# Designing a minibinder against a putative pre-16S rRNA nuclease

A protein surface that mixes oily, polar and charged side chains poses a chemical problem: a binder must displace water from it and make up for the interactions that water provided. Here that surface belongs to a putative pre-16S rRNA nuclease from a Rhodobiaceae bacterium, and the binder has 64 residues. All structures and binding outcomes are computed, with no experiment behind them.

Target sequence: MYTDDPQEFYNNLNKELPLLGIDPGTKNIGLAISDINKTIATPLDVLKNKKYKDLVNFINETQNNHGLSGIVIGYPINMDGTIGPKAQSSNSLADNLDKDTDLPILLWDERLSTTVVEKMLISADISRNKRKKNIDKLAASYILQGFLDLASKLKES

Starting binder: MTRFERVFERVAREEGFEPGPPNPRYQHLMRIAADILEDELDELDDDELDRKLRKIFRALRKAR

Predicted structure:
């Protein structure tokens, strides 16, 4: 199943397994992973050229090696709350992954996450080559951390 | 504690950010910064590392 409701997603998670964060991007797929307690996101990898099969293989390998409790996909809706092409792409990815995995999937509202990370790296004087290499996994980590921060509040309630 | 961790902690204190586990925000920022600098860490002296970390840290804080 996939949802855009963080509470519904959280209620379906295995307590003892990490979350995978996905930034589908425009060209590449960025990947991040949480700790088992779901408190801290870490940038993990970049899958070049948005190949869906490579993503499924990566998820299956990660599931076999570490286990996963769920997937958080960046959901870049328009600033006015409407669904644009980028958000539609995230919807399509979630629908495809729901068919190919048994993991819960969250579409997480992360408007401007890649743009914010790009501005951040430019402000920190990070070289263009280094920004290109890393931007997608850093964005994925930022997306996943956004949900983890909310999840810590859900645990408290 | 690695050289990276010592310099990062010092910069965090000087930039007014409270370091220390179990602070998830501090740990996340450190992991991002470590990933950004991974390829060049051995080539930076402590002053260069300090300057780069300050720029990264200020940019990361601004992004939140």
């Amino acid at each position: 199943m996939y949802t855009d409701d963080p509470q519904e997603f959280y209620n379906n998670l295995n307590k003892e397994l990490p979350l995978l964060g996905i930034d589908p991007g425009t060209k590449n797929i960025g990947l991040a992973i949480s700790d088992i307690n779901k408190t801290i996101a870490t940038p993990l990898d970049v899958l070049k050229n948005k190949k869906y099969k490579d993503l499924v293989n990566f998820i299956n390998e990660t599931q076999n090696n570490h286990g996963l409790s769920g997937i958080v996909i960046g959901y870049p809706i328009n600033m006015d709350g409407t669904i644009g092409p980028k958000a539609q792409s995230s919807n399509s990815l979630a629908d495809n992954l729901d068919k190919d995995t048994d993991l819960p999937i969250l579409l997480w509202d992360e408007r401007l996450s890649t743009t914010v990370v790009e501005k951040m790296l430019i402000s920190a004087d990070i070289s263009r080559n280094k920004r290109k290499k890393n931007i997608d996994k850093l964005a994925a980590s930022y997306i996943l951390q956004g949900f983890l921060d909310l999840a810590s509040k859900l645990k408290e309630s | 504690m690695t050289r990276f961790e010592r310099v990062f902690e010092r910069v965090a204190r000087e930039e007014g950010f409270e370091p220390g586990p179990p602070n998830p925000r501090y740990q996340h920022l450190m992991r991002i910064a470590a990933d950004i600098l991974e390829d060049e860490l051995d080539e930076l002296d402590d002053d260069e590392l300090d300057r780069k970390l300050r720029k990264i840290f200020r940019a990361l804080r601004k992004a939140r």

Each trial edits the working design, the best binder so far. Residues belong to the binder unless marked as the target's.

## Trial 1: Ala59→Val

Ala59, in helix 3, has no assignable contacts because the starting binder cannot be placed reliably on the target. How does predicted binding compare with valine here?

Prediction: It is comparable. The slightly larger side chain leaves the placement unresolved, and the edit is dropped.

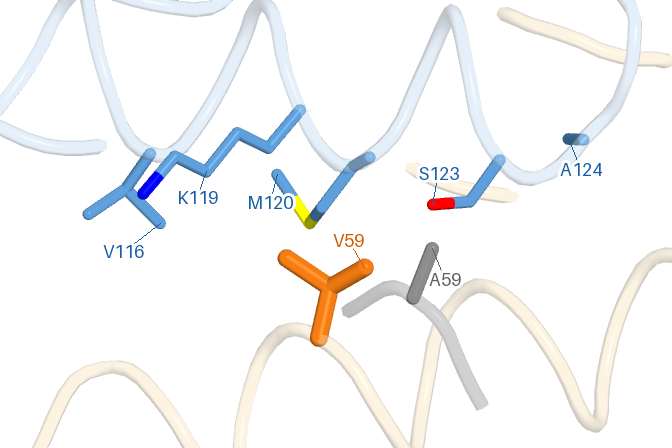
Ala59→Val near target Val116, Lys119 and Met120, with the old side chain gray, the new one orange and target residues blue. These views use one predicted model apiece and draw its polar contacts as dashes; the description keeps to bonds found in a majority of the models.

## Trial 2: Ile32→Met and Ile36→Met

Both isoleucines sit in helix 2, without defined partners. Could two methionines cost the binder some predicted grip?

Prediction: No, the modelled grip tightens, and both edits are kept. The binder now docks with Met32 against target Leu138, and Met36 against target Met120, Leu121 and Leu138. Flexible, unbranched methionine probably fits this hydrophobic patch better, though either edit could be responsible.

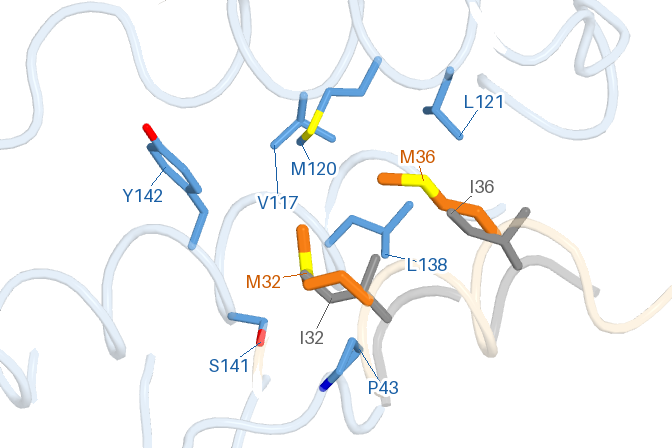
Ile32→Met and Ile36→Met with target Met120, Leu121 and Leu138.

## Trial 3: Lys55→Arg and Ala59→Val

In helix 3, Lys55 touches target Ser123 and forms a salt bridge with target Asp125, while Ala59 meets target Met120. Does this pair of edits deserve priority?

Prediction: Yes, expected binding rises, and both carry forward. Arg55 keeps lysine's partners, and Val59 reaches target Lys119 as well as Met120. Lys52 also gains contact with target Ala124, and Ile56 with target Met120, suggesting that helix 3 sits more snugly.

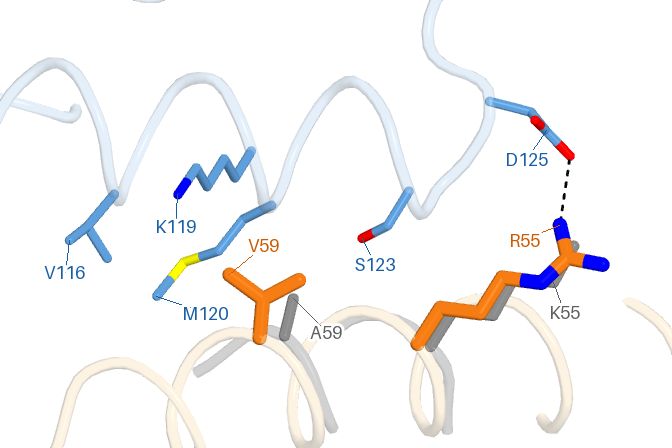
Lys55→Arg and Ala59→Val with target Lys119, Met120, Ser123 and Asp125.

## Trial 4: Asp35→Thr

Asp35, in helix 2, rests against target Pro43 and Leu138 and pairs with target Lys137. What happens to predicted binding with threonine?

Prediction: It likely goes up, and Thr35 is kept. The packing survives without that salt bridge, while Glu38 and Asp39 each gain one to target Lys133. An uncharged side chain bearing a methyl group plausibly suits these nonpolar neighbours better than a carboxylate.

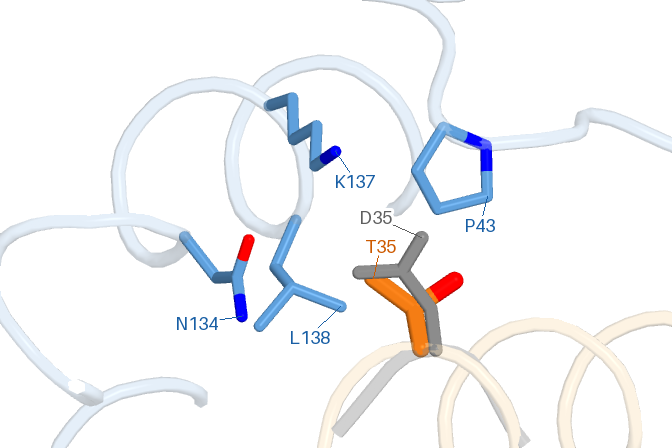
Asp35→Thr with target Pro43, Lys137 and Leu138.

## Trial 5: Arg31→Val and Met32→Leu

In helix 2, Arg31 lies against target Ile40 and Thr42, hydrogen bonding to the latter. Met32 touches target Leu138 and Tyr142. How is the variant expected to compare with the working design?

Prediction: It binds comparably in the model, and neither edit stays. Val31 retains only the packing against target Thr42, Leu32 merely grazes its neighbours, and Glu38 loses its salt bridge. These sparser contacts do not explain the unchanged result.

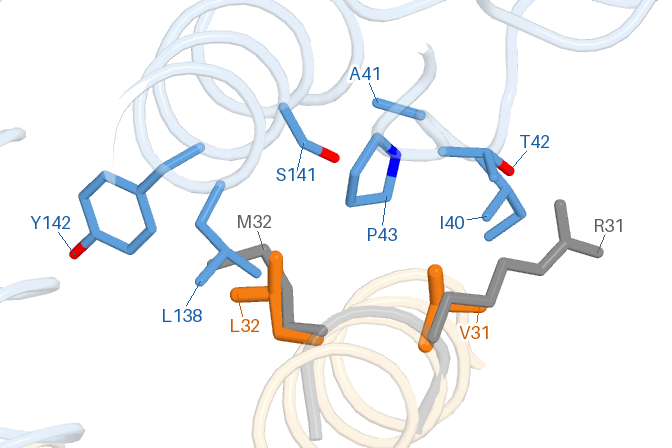
Arg31→Val and Met32→Leu with target Thr42, Pro43, Leu138 and Tyr142.

## Trial 6: Arg55→Lys

Arg55 touches target Ser123 and pairs with target Asp125. Could returning to lysine loosen the modelled grip?

Prediction: No, the computed grip stays as before, and Arg55 remains. Lysine makes the same contacts, so either positive side chain seems to serve. This hints that Val59 supplied the gain in trial 3.

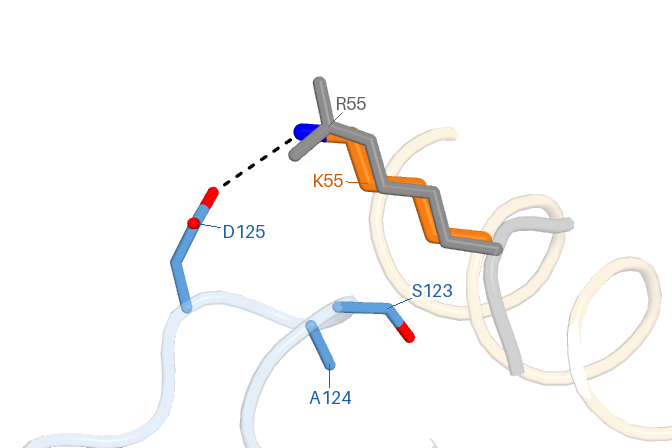
Arg55→Lys with target Ser123 and Asp125.

## Trial 7: Glu18→Pro and Leu60→Tyr

Glu18 is a loop residue with no lasting target contact, and Leu60, in helix 3, leans on target Met120. Should these edits be prioritized?

Prediction: Yes, predicted binding rises, and both are adopted. Tyr60 spans target Met120 and Tyr142, Thr35 gains target Asn134, and Ile56 loses target Met120. The broad aromatic ring is a plausible cause, although Pro18, still without a steady partner, might help by stiffening its loop.

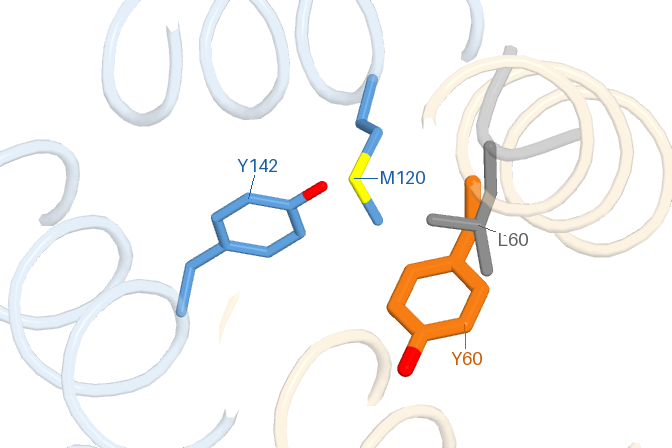
Leu60→Tyr with target Met120 and Tyr142.

## Trial 8: Glu40→Ile, Tyr60→Phe and Arg64→Gln

Loop residue Glu40 forms a salt bridge with target Lys130, Tyr60 covers target Met120 and Tyr142, and terminal Arg64 has no consistent partner. What happens to computed binding when all three change?

Prediction: It likely goes up, and all three are kept. The binder's Ile40 lies against target Lys130, Phe60 keeps both ring contacts, and Gln64 brushes target Tyr142. His28 trades packing for a backbone hydrogen bond at target Ala41, and hydrogen bonds for packing at target Ser141. Isoleucine may suit the lysine's hydrocarbon stem, but no edit can be credited alone.

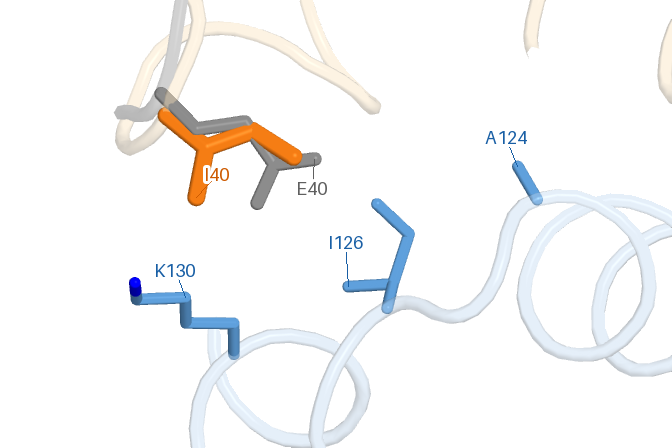
Glu40→Ile with target Ala124, Ile126 and Lys130.

## Trial 9: Arg31→Ala and Asp39→Leu

Arg31 contacts target Ile40 and Thr42. Loop residue Asp39 touches target Lys130 and Lys133, forming a salt bridge with the latter. How does predicted binding compare after both edits?

Prediction: It is about the same, so the working design stands. Ala31 touches only target Thr42, Leu39 lies along both lysines, and the binder's Ile40 reaches target Ile126. Added nonpolar contact may offset the salt bridges lost from positions 38 and 39.

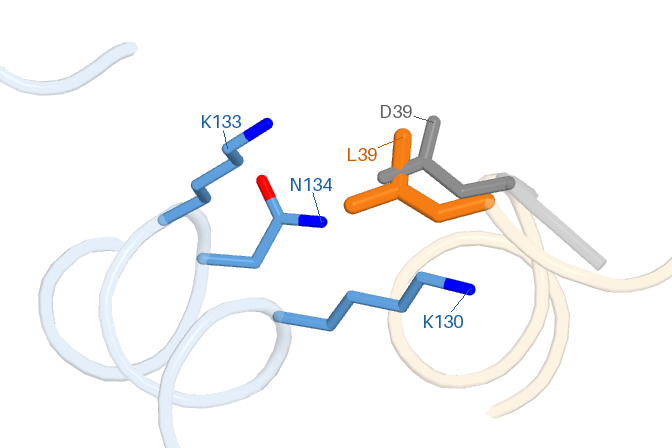
Asp39→Leu with target Lys130 and Lys133.

## Trial 10: Met32→Tyr and Arg55→Asn

Met32 nestles against target Leu138 and Tyr142. Arg55 pairs with target Asp125 and meets target Ser123 through packing and a backbone hydrogen bond. Could these edits cost some predicted grip?

Prediction: Yes, the modelled grip loosens sharply, and both are discarded. No reliable docking remains to inspect. A rigid tyrosine may crowd the space that methionine fits, while asparagine removes a charge; this trial cannot separate the two effects.

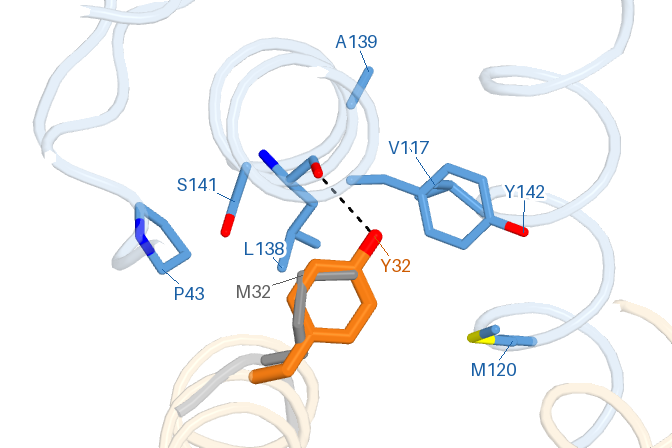
Met32→Tyr with target Pro43, Leu138 and Tyr142.

## Trial 11: Asp39→Asn and Phe60→Arg

Asp39 engages target Lys130 and Lys133, and Phe60 covers target Met120 and Tyr142. Is this variant one to prioritize?

Prediction: No, expected binding falls steeply, and the variant is set aside. Its position on the target becomes uncertain. Putting a charge on a hydrophobic patch is the likelier cause, since position 39 lost its charge harmlessly in trial 9, but asparagine may contribute.

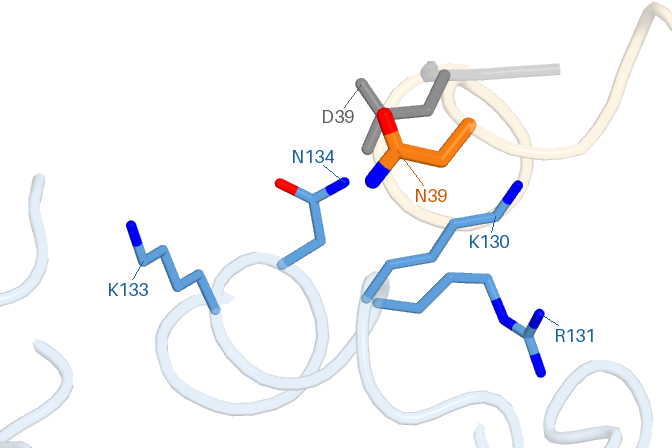
Asp39→Asn with target Lys130, Lys133 and Asn134.

## Trial 12: Pro24→Thr and Arg55→Asn

Pro24, in a loop, touches target Thr39, while Arg55 engages target Ser123 and Asp125. What happens to modelled binding in this variant?

Prediction: It likely stays put, and neither edit is kept. Thr24 touches target Thr39 and Ile40. Asn55 gives up the salt bridge but adds a hydrogen bond to the backbone of target Ser123, and Glu38 loses one to target Asn134. Asparagine seems tolerable here, which points to Tyr32 as the main problem in trial 10.

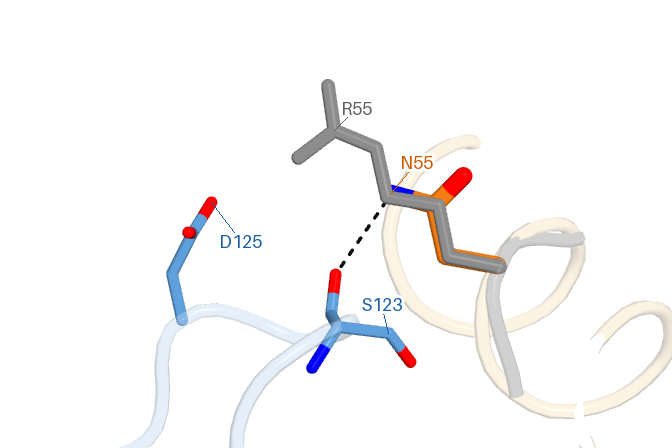
Arg55→Asn with target Ser123 and Asp125.

## Trial 13: Arg31→Ala

Arg31 lies across target Ile40 and Thr42 and hydrogen bonds to the threonine. How does predicted binding compare with alanine as the only edit?

Prediction: It is comparable, and the working design is unchanged. Ala31 keeps just the packing against target Thr42. Arginine's extra contacts appear dispensable, perhaps because ordering a long, flexible side chain costs about what they return.

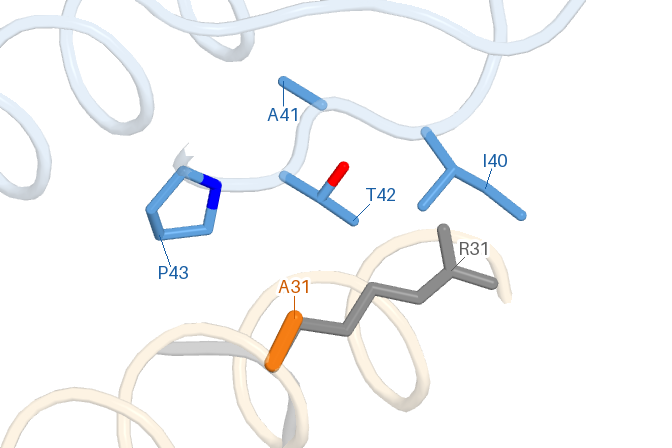
Arg31→Ala with target Ile40 and Thr42.

## Trial 14: Asp39→Lys and Arg55→Leu

Asp39 forms a salt bridge with target Lys133, and Arg55 forms one with target Asp125. Could replacing both weaken the computed grip?

Prediction: Yes, the predicted grip loosens greatly, and neither edit survives. The binder has no dependable placement. Lys39 is probably repelled by target Lys130 and Lys133, and Leu55 may suit its polar surroundings poorly. Either or both could be responsible.

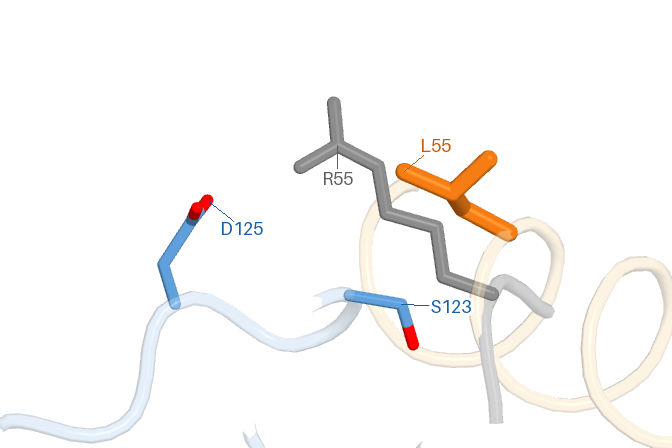
Arg55→Leu with target Ser123 and Asp125, the variant overlaid on the working design's pose.

## Trial 15: Arg31→Ala and Phe57→Ile

Arg31 still contacts target Ile40 and Thr42, while Phe57, in helix 3, has no persistent target partner. Does this combination merit priority?

Prediction: Yes, computed binding rises, and both edits carry forward. Ala31 touches target Thr42, and Ile57 gains no steady partner. Met32 loses target Tyr142, and Arg55 loses its backbone hydrogen bond to target Ser123, so the contacts do not explain the gain. Because Ala31 alone was neutral, Ile57 is implicated, alone or with it, perhaps through the binder's internal packing.

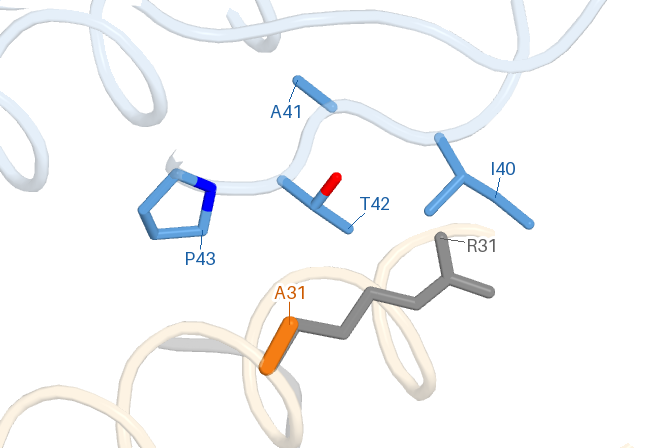
Arg31→Ala with target Ile40, Ala41, Thr42 and Pro43.

## Trial 16: Met36→Asn

Met36 sits among target Met120, Leu121 and Leu138. What happens to predicted binding with asparagine?

Prediction: It likely drops a long way, and Met36 stays. The variant cannot be docked with confidence. A short, polar amide probably leaves the hydrophobic patch unfilled and finds no hydrogen bonds there to replace those with water.

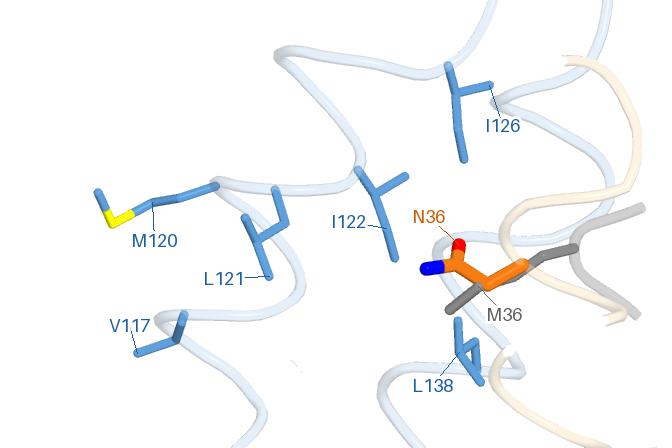
Met36→Asn with target Met120, Leu121 and Leu138.

## Trial 17: Pro22→Gly, Arg25→Ala and Phe60→Tyr

Loop residue Pro22 has no regular target contact, Arg25 in helix 2 pairs with target Asp149, and Phe60 covers target Met120 and Tyr142. How is this variant expected to compare with the working design?

Prediction: Its modelled binding is comparable, and none of the edits is adopted. Gly22 and Ala25 make no lasting contact, Tyr60 keeps both ring partners, and Gln64 gains a hydrogen bond to target Tyr142. The lost salt bridge seems either minor or compensated.

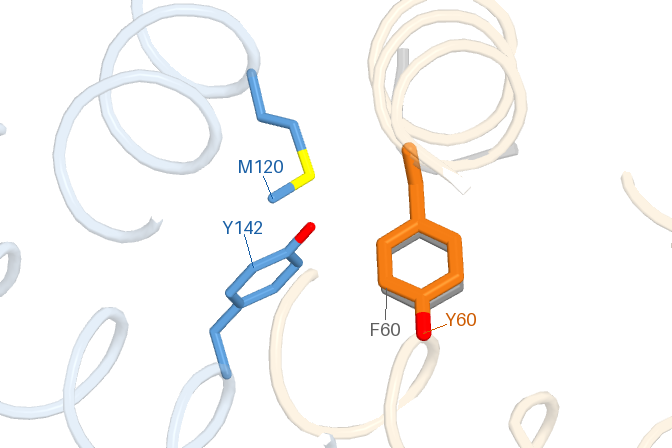
Phe60→Tyr with target Met120 and Tyr142.

## The resulting design

The best design overall comes from trial 15. It is predicted to bind far better than the start, through a confidently modelled interface. It carries Glu18→Pro, Arg31→Ala, Ile32→Met, Asp35→Thr, Ile36→Met, Glu40→Ile, Lys55→Arg, Phe57→Ile, Ala59→Val, Leu60→Phe and Arg64→Gln.

Final binder: MTRFERVFERVAREEGFPPGPPNPRYQHLMAMAATMLEDILDELDDDELDRKLRRIIRVFRKAQ

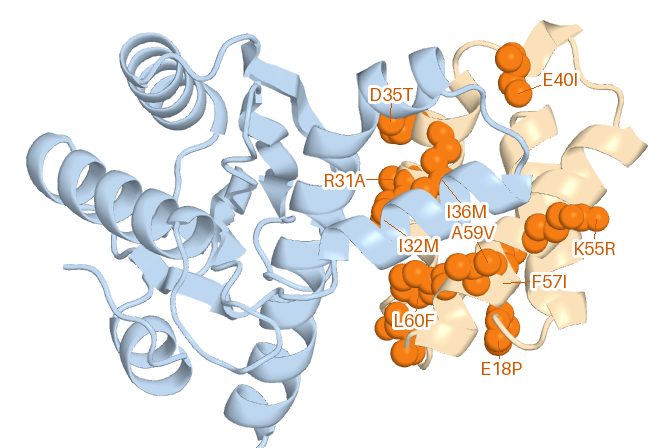
The final complex, with the target pale blue, the binder pale orange and side chains that differ from the start as orange spheres.

## What this target wants from a binder

The predictions favor nonpolar coverage of target Met120, Leu121, Leu138 and Tyr142 by helices 2 and 3. That means methionine at binder position 36, methionine or leucine at 32, valine at 59, and phenylalanine or tyrosine at 60. Threonine is preferred to aspartate at 35. The evidence is most direct at 35 and 36, where single edits change the outcome.

Around this patch the predictions allow more freedom. Position 55 accepts arginine, lysine or asparagine, 39 accepts aspartate or leucine, and 31 needs no more than alanine. Isoleucines at 40 and 57 accompany predicted gains, though neither is tested alone.

Above all, the predictions argue against a small polar residue such as asparagine at 36. Less certainly, because these edits come in pairs, they disfavor tyrosine at 32, arginine at 60, and lysine at 39 combined with leucine at 55.